# Side-chain swaps in a nanobody against a DUF3368 domain-containing protein

The nanobody covered a patch of this DUF3368 domain-containing protein made of loops and neighbouring helices, where hydrophobic side chains lay among lysines and arginines. The structures and every effect on binding described here came from a structure prediction model, so treat them as plausible estimates rather than measurements.

Target sequence: MISNTSPLILLSKLGKLAILKDLFNNITISKEVQEEVITPNRADAQTIQEAINQNWIKVKESKTKKDLGLGKGENSVILLAHEKKDTLIIDDAAGVKMARSLGIPILRTTSVFFLALKKNLINKEQTIKLLNKLIEEGYYIAPKHYTRLLDKLREK

Starting nanobody: QVQLQESGGGSVQPGGSLTLSCAASGYDFSELVMGWFRQAPGKENEGVAAISLNGAFTTYADSVKGRFTISRDNAKDTVYLRMNSLKPEDTAIYYCASNIDGYLGFELFDYWGQGTQVTVSS

Folding the sequences together gives this model.
Amino acid sequence: MISNTSPLILLSKLGKLAILKDLFNNITISKEVQEEVITPNRADAQTIQEAINQNWIKVKESKTKKDLGLGKGENSVILLAHEKKDTLIIDDAAGVKMARSLGIPILRTTSVFFLALKKNLINKEQTIKLLNKLIEEGYYIAPKHYTRLLDKLREK
Amino acid sequence: QVQLQESGGGSVQPGGSLTLSCAASGYDFSELVMGWFRQAPGKENEGVAAISLNGAFTTYADSVKGRFTISRDNAKDTVYLRMNSLKPEDTAIYYCASNIDGYLGFELFDYWGQGTQVTVSS
Repeated sequence: MISNTSPLILLSKLGKLAILKDLFNNITISKEVQEEVITPNRADAQTIQEAINQNWIKVKESKTKKDLGLGKGENSVILLAHEKKDTLIIDDAAGVKMARSLGIPILRTTSVFFLALKKNLINKEQTIKLLNKLIEEGYYIAPKHYTRLLDKLREK
Repeated sequence: QVQLQESGGGSVQPGGSLTLSCAASGYDFSELVMGWFRQAPGKENEGVAAISLNGAFTTYADSVKGRFTISRDNAKDTVYLRMNSLKPEDTAIYYCASNIDGYLGFELFDYWGQGTQVTVSS
């Protein structure tokens, strides 16, 4: 499992970064993503740095250095995910479109919450609260996608 | 609204082969992760195989790895499951499934076919 910058920052701000450890045991980031998540020197950056120090967030570099026309972090993790044939946690529309065009499996931050619900790491009430907090942090969800997420919660 | 229709189920002797097909409609097939699931009598539904949007990435349950092959034809909006070396334990209702999120794991499939019976007679 490979992650882009914004899923790490969002989960850390929500106090839920450890969900990634519980779901996947470890995750991998690029050096460029590492630089992006630690530069702000805030509480969320410290939580992510601690996860790196504990070796459940691993830092790796892609062998390929192709310019995909994206931000440095996104570009690097798309190449790494393609090279390792692994799933990429990513939210940005341009990055998602690029990963999909390469056939890379993706997971959005909202999908991380539903995966955690399916594995009984969180309950339905907690999932709703996390989705609401994510929207409050300015996370964009397409209306069609948001409706589908609500329907999933109503079914169970 | 994604609609899925399975075909190709039937009865076969142990060691035999079958190929399942699933036709999709009502959505852009190239945007769907496709998968196969099965439910044996008295058992829980389990993931069998899944395939990414362009077919570049696949996953298999350990119990079928090396015997089953998932493939897709995006020109025909169809996903396939080629099943070789069939065993009595492969007897189940097989379901075609899809998700629009792009996740290849078995946990997040949203849309399901009606299922097709595969029976491996002993």

Numbering is sequential along each chain, without an antibody scheme. In the starting model, the binder's CDR2 and CDR3 met the target's G103 to L107 loop, CDR3 also reached helical residues including F114, K119 and K152, and CDR1 formed a salt bridge with target R100. Each swap was made on the best design so far, called the parent.

## Step 1: D101E

D101E, in CDR3, was predicted to be neutral. The aspartate had formed a salt bridge with target K152 and a backbone hydrogen bond to target R100. Glutamate, one carbon longer, kept the R100 bond but traded the salt bridge for a hydrogen bond to target S111, while binder N54 gained one to the backbone of target L102. These changes may have cancelled out, and the parent was kept.

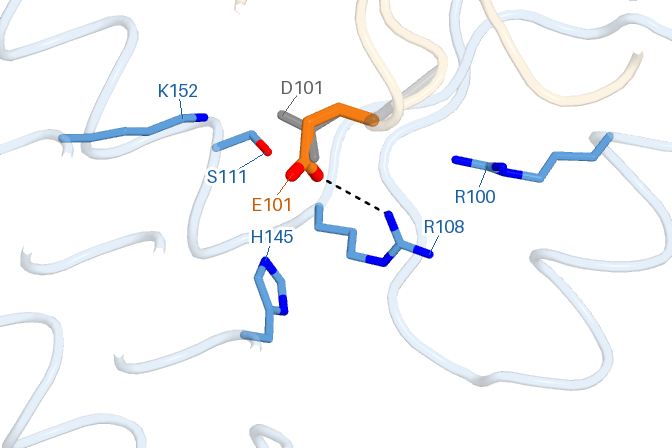
D101E, with the old side chain in gray, the new one in orange, and target residues including R100, S111 and K152 in blue. Here and below, any dashes link polar atoms that lie close in one sampled model; the text goes by what most predictions agree on, which may be fewer bonds.

## Step 2: F57D

With F57D, in CDR2, the modelled interface deteriorated sharply. The phenylalanine had rested against target K85, G103, I104 and P105, whereas the aspartate variant could not be placed with confidence. A small charged group is probably a poor substitute for a ring lying against a proline and its neighbours.

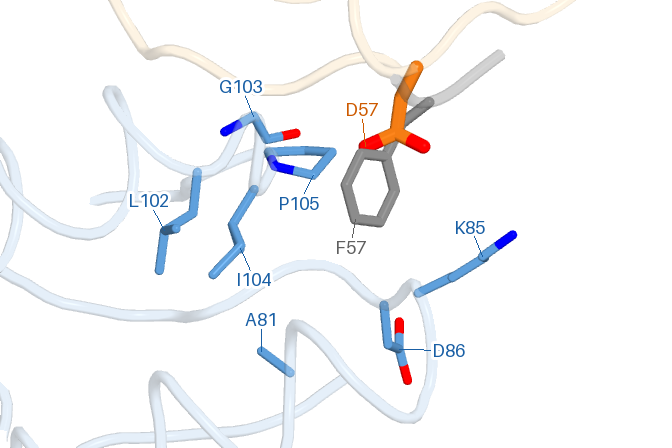
F57D, shown with target K85, G103, I104 and P105.

## Step 3: Y103W

The CDR3 swap Y103W was predicted to be deleterious. Tyrosine had contacted target T87 and L107, with its backbone hydrogen-bonded to that of target I106. Tryptophan preserved all this and also reached target M1 and L115, but binder D101 lost its backbone hydrogen bond to target R100. The larger ring may have gained its contacts by nudging the rest of the loop.

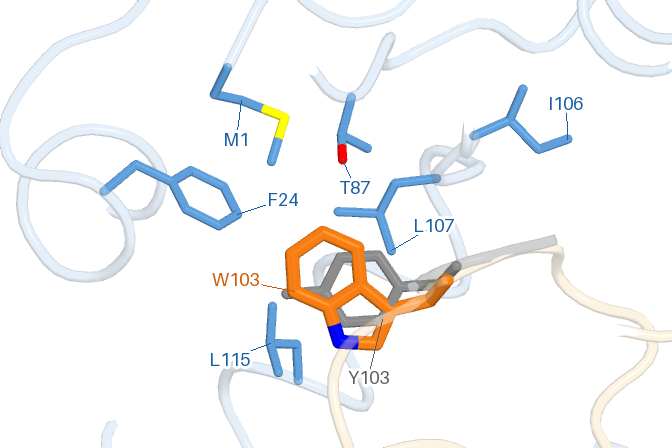
Y103W beside target M1, T87, I106, L107 and L115.

## Step 4: N54I

The modelled interface deteriorated with N54I in CDR2. Asparagine had only grazed target S101, L102 and G103, and isoleucine settled more closely against L102 and G103. Binder D110 also gained contact with target K152. These additions did not explain the result, although a nonpolar side chain might be an awkward neighbour for exposed backbone groups.

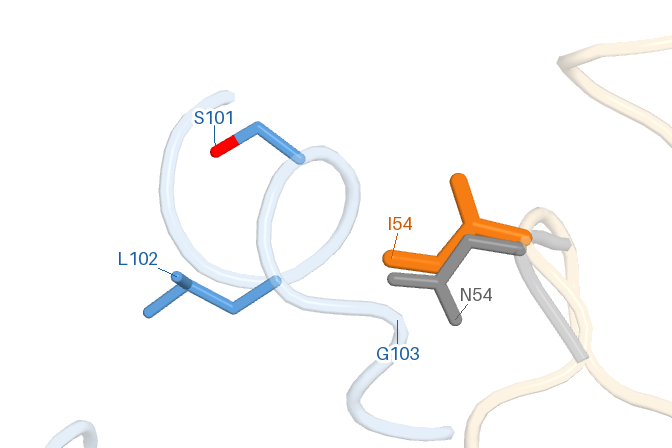
N54I with target S101, L102 and G103.

## Step 5: L108K

L108K, in CDR3, was predicted to be strongly deleterious. The leucine had leaned on the ring of target F114, and with lysine no reliable binding arrangement emerged. Putting a positive charge at a hydrophobic contact, on a surface already rich in basic residues, was a likely cause.

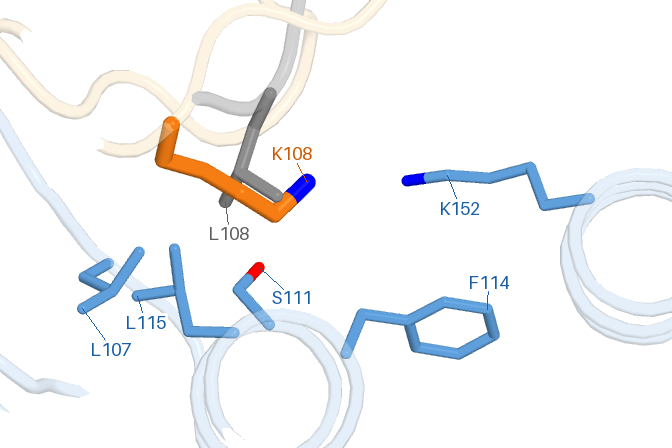
L108K among target L107, S111, F114, L115 and K152.

## Step 6: F57I

F57I, in CDR2, came out as deleterious in the prediction. Isoleucine still touched target K85 and P105 but gave up the phenylalanine's contacts with G103 and I104, and binder D101 lost its backbone hydrogen bond to target R100. Hydrophobic character apparently helped, since the penalty was milder than with aspartate, but a branched chain covered less of the site than the flat ring.

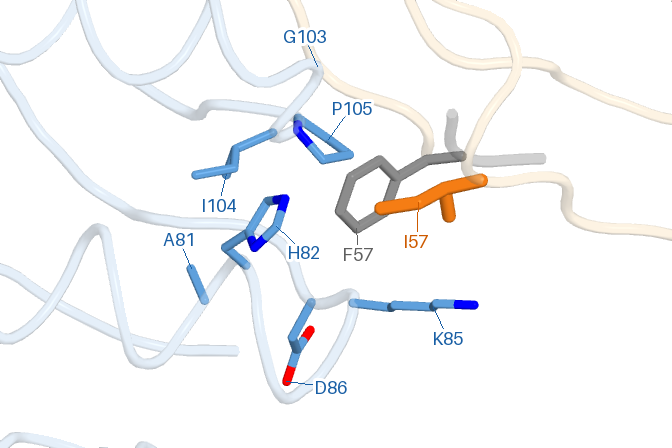
F57I, shown with target K85, G103, I104 and P105.

## Step 7: Y103L

Y103L, in CDR3, caused a large deterioration in the modelled interface. Tyrosine had lain against target T87 and L107 and paired its backbone with target I106, but the leucine variant had no dependable placement. Together with step 3, this suggested that the site needed an aromatic side chain of about tyrosine's size. Whether the hydroxyl mattered was not isolated.

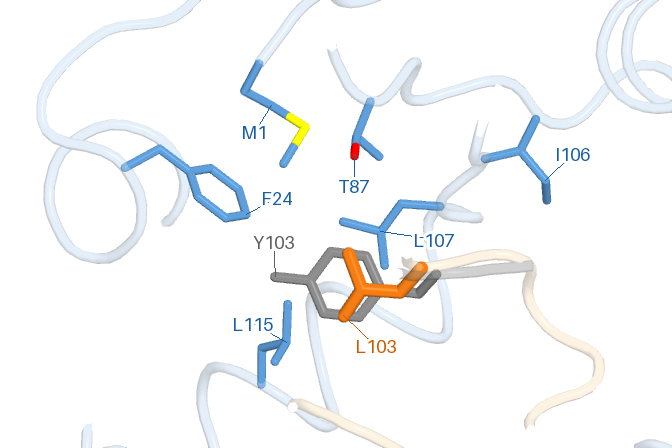
Y103L near target T87, I106, L107 and L115.

## Step 8: S52K

The prediction for S52K, in CDR2, was strongly deleterious. Serine had made only glancing contact with target G103, yet with lysine the model could not settle on a trustworthy complex. There may have been no room for a long charged side chain so near the target loop. A residue that makes little contact is not necessarily free to change.

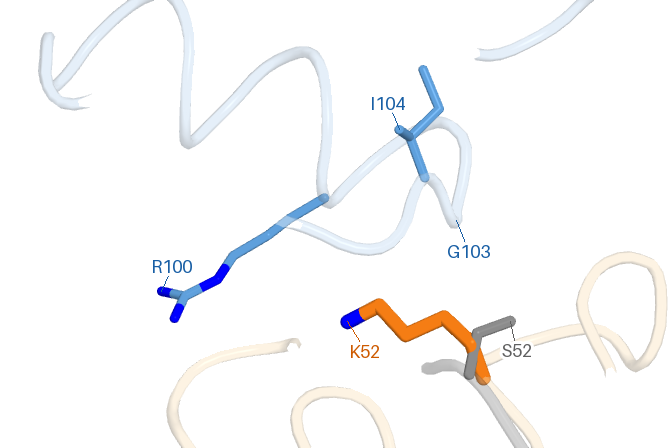
S52K with target R100, G103 and I104.

## Step 9: L104T

The modelled interface improved with L104T in CDR3. Both leucine and threonine touched target P105, so the visible gains lay in CDR2: binder N54 formed a hydrogen bond to the backbone of target L102, and binder F57 reached target D86. The smaller threonine may have let the neighbouring loop sit more snugly. This design became the parent.

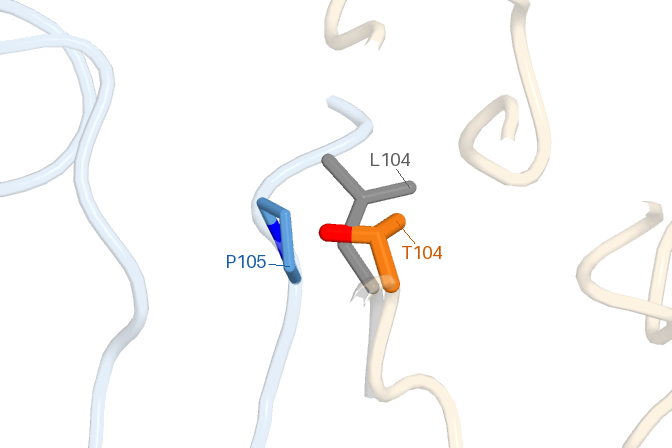
L104T beside target P105.

## Step 10: Y103W

On the parent carrying L104T, Y103W was predicted to be strongly deleterious. Here the CDR3 tyrosine already touched target T87, L107 and L115. Tryptophan added target M1 and a backbone hydrogen bond with target I106, and binder D110 gained contact with target K152, but binder F57 lost target D86. The contacts alone did not account for so large a penalty, though the bigger ring again seemed to disturb other parts of the interface.

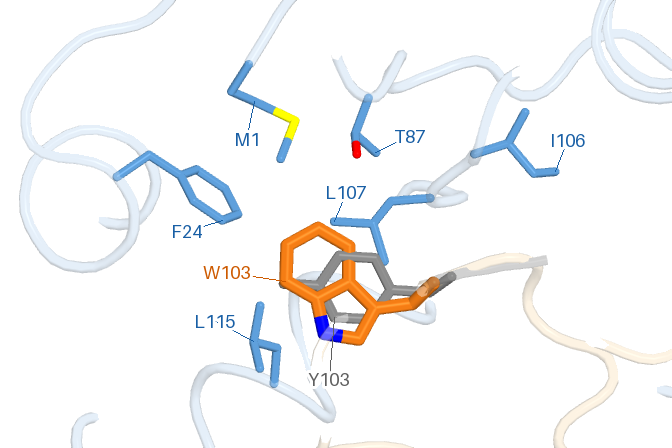
Y103W with target M1, T87, I106, L107 and L115.

## Step 11: Y111L

With Y111L, at the end of CDR3, the modelled interface deteriorated severely. Tyrosine and leucine each only brushed target R148, so the contacts offered no explanation. One possibility is that the tyrosine supported the shape of CDR3 from within the nanobody.

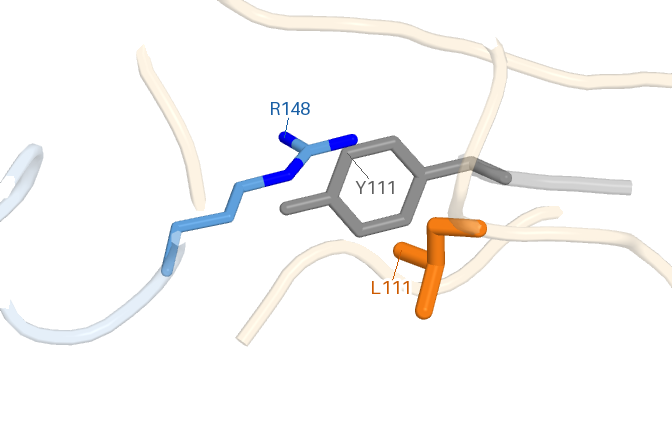
Y111L and target R148.

## Step 12: I100Q

I100Q, in CDR3, was predicted to be deleterious. Glutamine kept the isoleucine's contact with target R148, added a hydrogen bond to it, and made a backbone hydrogen bond to target R100. However, binder N54 lost its bond to target L102, and binder F57 lost target D86. The new polar interactions apparently did not make up for this, perhaps because an amide must shed water to form them.

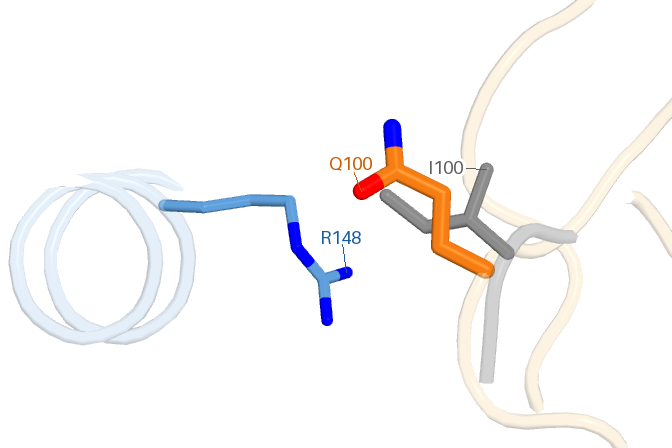
I100Q beside target R148.

## Step 13: F57W

The CDR2 swap F57W made the modelled interface deteriorate. Phenylalanine had spanned target K85, D86, G103, I104 and P105, of which tryptophan retained only K85 and P105. A hydrogen bond present in the parent, from binder S52 to the backbone of target G103, also disappeared. Being aromatic was seemingly not enough, and the size and shape of the ring probably mattered too.

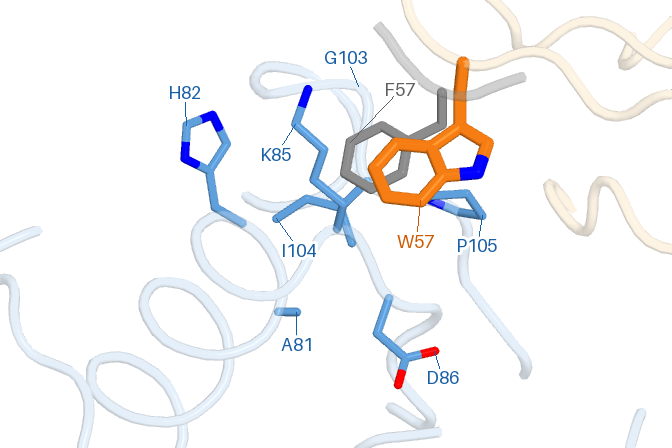
F57W among target K85, D86, G103, I104 and P105.

## Step 14: I100L

I100L, in CDR3, left the modelled interface about as good as before. Like isoleucine, leucine lay against target R148. It gained a backbone hydrogen bond to target R100, while binder N54 lost its bond to target L102. Comparison with glutamine suggested that this position preferred an aliphatic side chain, with some freedom in its branching. The parent kept its isoleucine.

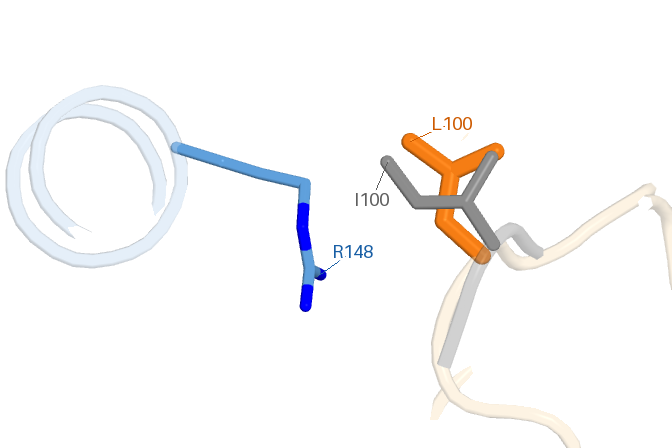
I100L beside target R148.

## Step 15: N54Y

N54Y, in CDR2, was deleterious in the prediction. The asparagine's hydrogen bond to the backbone of target L102 gave way to a tyrosine resting on target S101. As with isoleucine in step 4, a bulkier and more hydrophobic residue fared worse, which suggested that a compact polar group suited this stretch of the target.

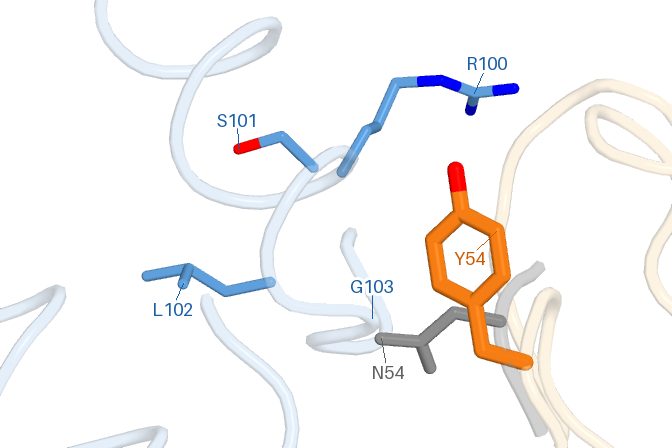
N54Y with target R100, S101, L102 and G103.

## Step 16: F57S

The modelled interface deteriorated greatly with F57S in CDR2. The phenylalanine had covered target K85, D86, G103, I104 and P105, and without it the nanobody's position became uncertain. Because uncharged serine fell short much as aspartate had, losing the broad nonpolar surface was probably enough to explain both results.

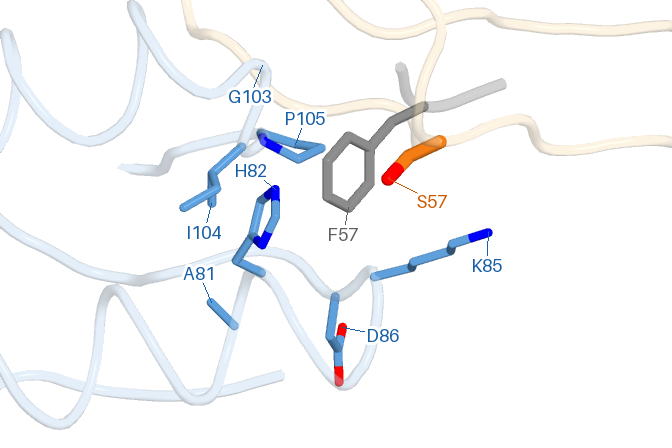
F57S, shown with target K85, D86, G103, I104 and P105.

## Step 17: L53W

L53W, in CDR2, was predicted to be beneficial. Leucine had touched only target R100, whereas tryptophan also reached target A99 and I106. An indole can lie along an arginine while covering nearby nonpolar groups, which plausibly explained the gain.

Other contacts shifted too. Binder E31 exchanged its salt bridge with target R100 for a packing contact, binder N54 moved its hydrogen bond from the backbone of target L102 to that of S101, and binder D110 gained packing against target K152. This design, carrying L53W/L104T, became the parent.

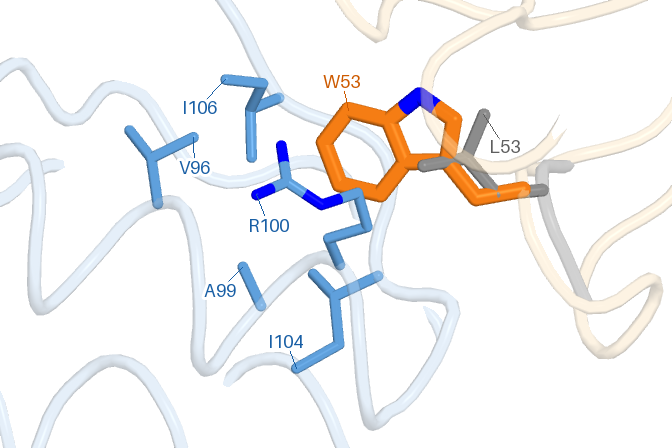
L53W among target V96, A99, R100, I104 and I106.

## Step 18: L108G

With L108G, in CDR3, the modelled interface deteriorated sharply. Glycine lost the leucine's contact with target F114 and only skimmed target K118. Binder D101 gained a hydrogen bond to target S111, but binder E31, W53 and F57 lost their packing against target R100, A99 and D86, respectively. Like the lysine result, this pointed to a need for hydrophobic bulk at F114, and glycine may also have loosened the loop. The parent was kept.

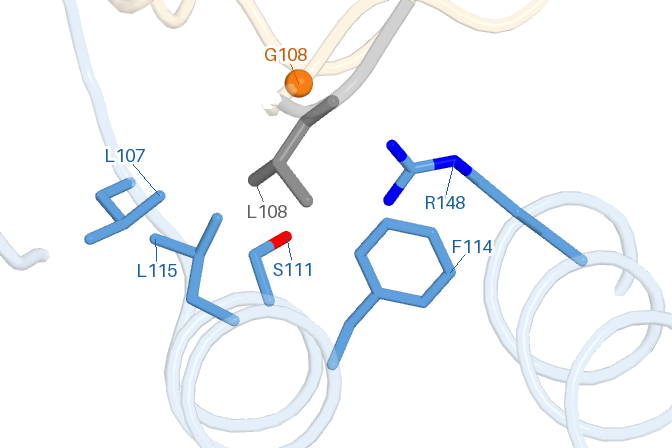
L108G near target L107, S111, F114, L115 and R148.

## The final design and what the target wants

The best design overall was L53W/L104T, whose interface was modelled with confidence and predicted to be far better than that of the starting nanobody.

Final sequence: QVQLQESGGGSVQPGGSLTLSCAASGYDFSELVMGWFRQAPGKENEGVAAISWNGAFTTYADSVKGRFTISRDNAKDTVYLRMNSLKPEDTAIYYCASNIDGYTGFELFDYWGQGTQVTVSS

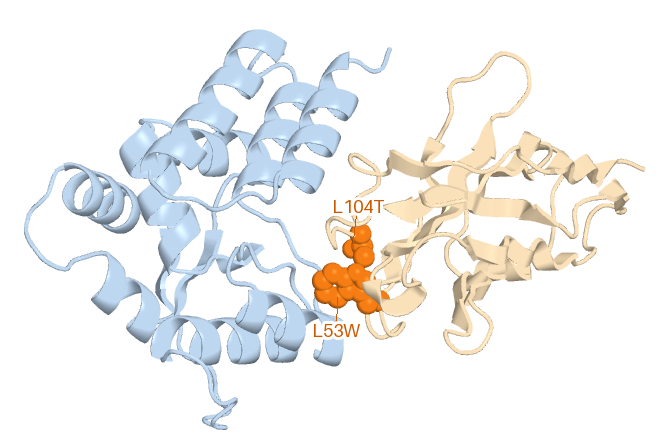
The whole final complex, with the target in pale blue, the binder in pale orange and the L53W/L104T side chains as orange spheres.

The predictions favored closely fitted hydrophobic anchors on the binder: F57 against target K85 and P105, Y103 against target T87, L107 and L115, and L108 against target F114. Every replacement tried at these positions was predicted to be deleterious. A large aromatic was favored at binder position 53, beside target A99, R100 and I106, and the smaller threonine over leucine at position 104, beside target P105. Either isoleucine or leucine served at binder position 100.

Around these anchors, the favored design used small polar residues, S52 and N54, to hydrogen-bond to the target's backbone, and paired the backbone of its G102 and Y103 with target I106. Its acidic D101 and D110 met target R148 and K152, and its E107 met target K119, although no swap tested removing those charges.

The predictions argued against lysine at binder positions 52 and 108, hydrophobic bulk at 54, and shrinking or enlarging the rings at 57 and 103. They also favored keeping binder Y111 despite its slight contact. Extra contacts at a swapped residue were an unreliable guide, so each swap is best judged by what happens across the whole modelled interface.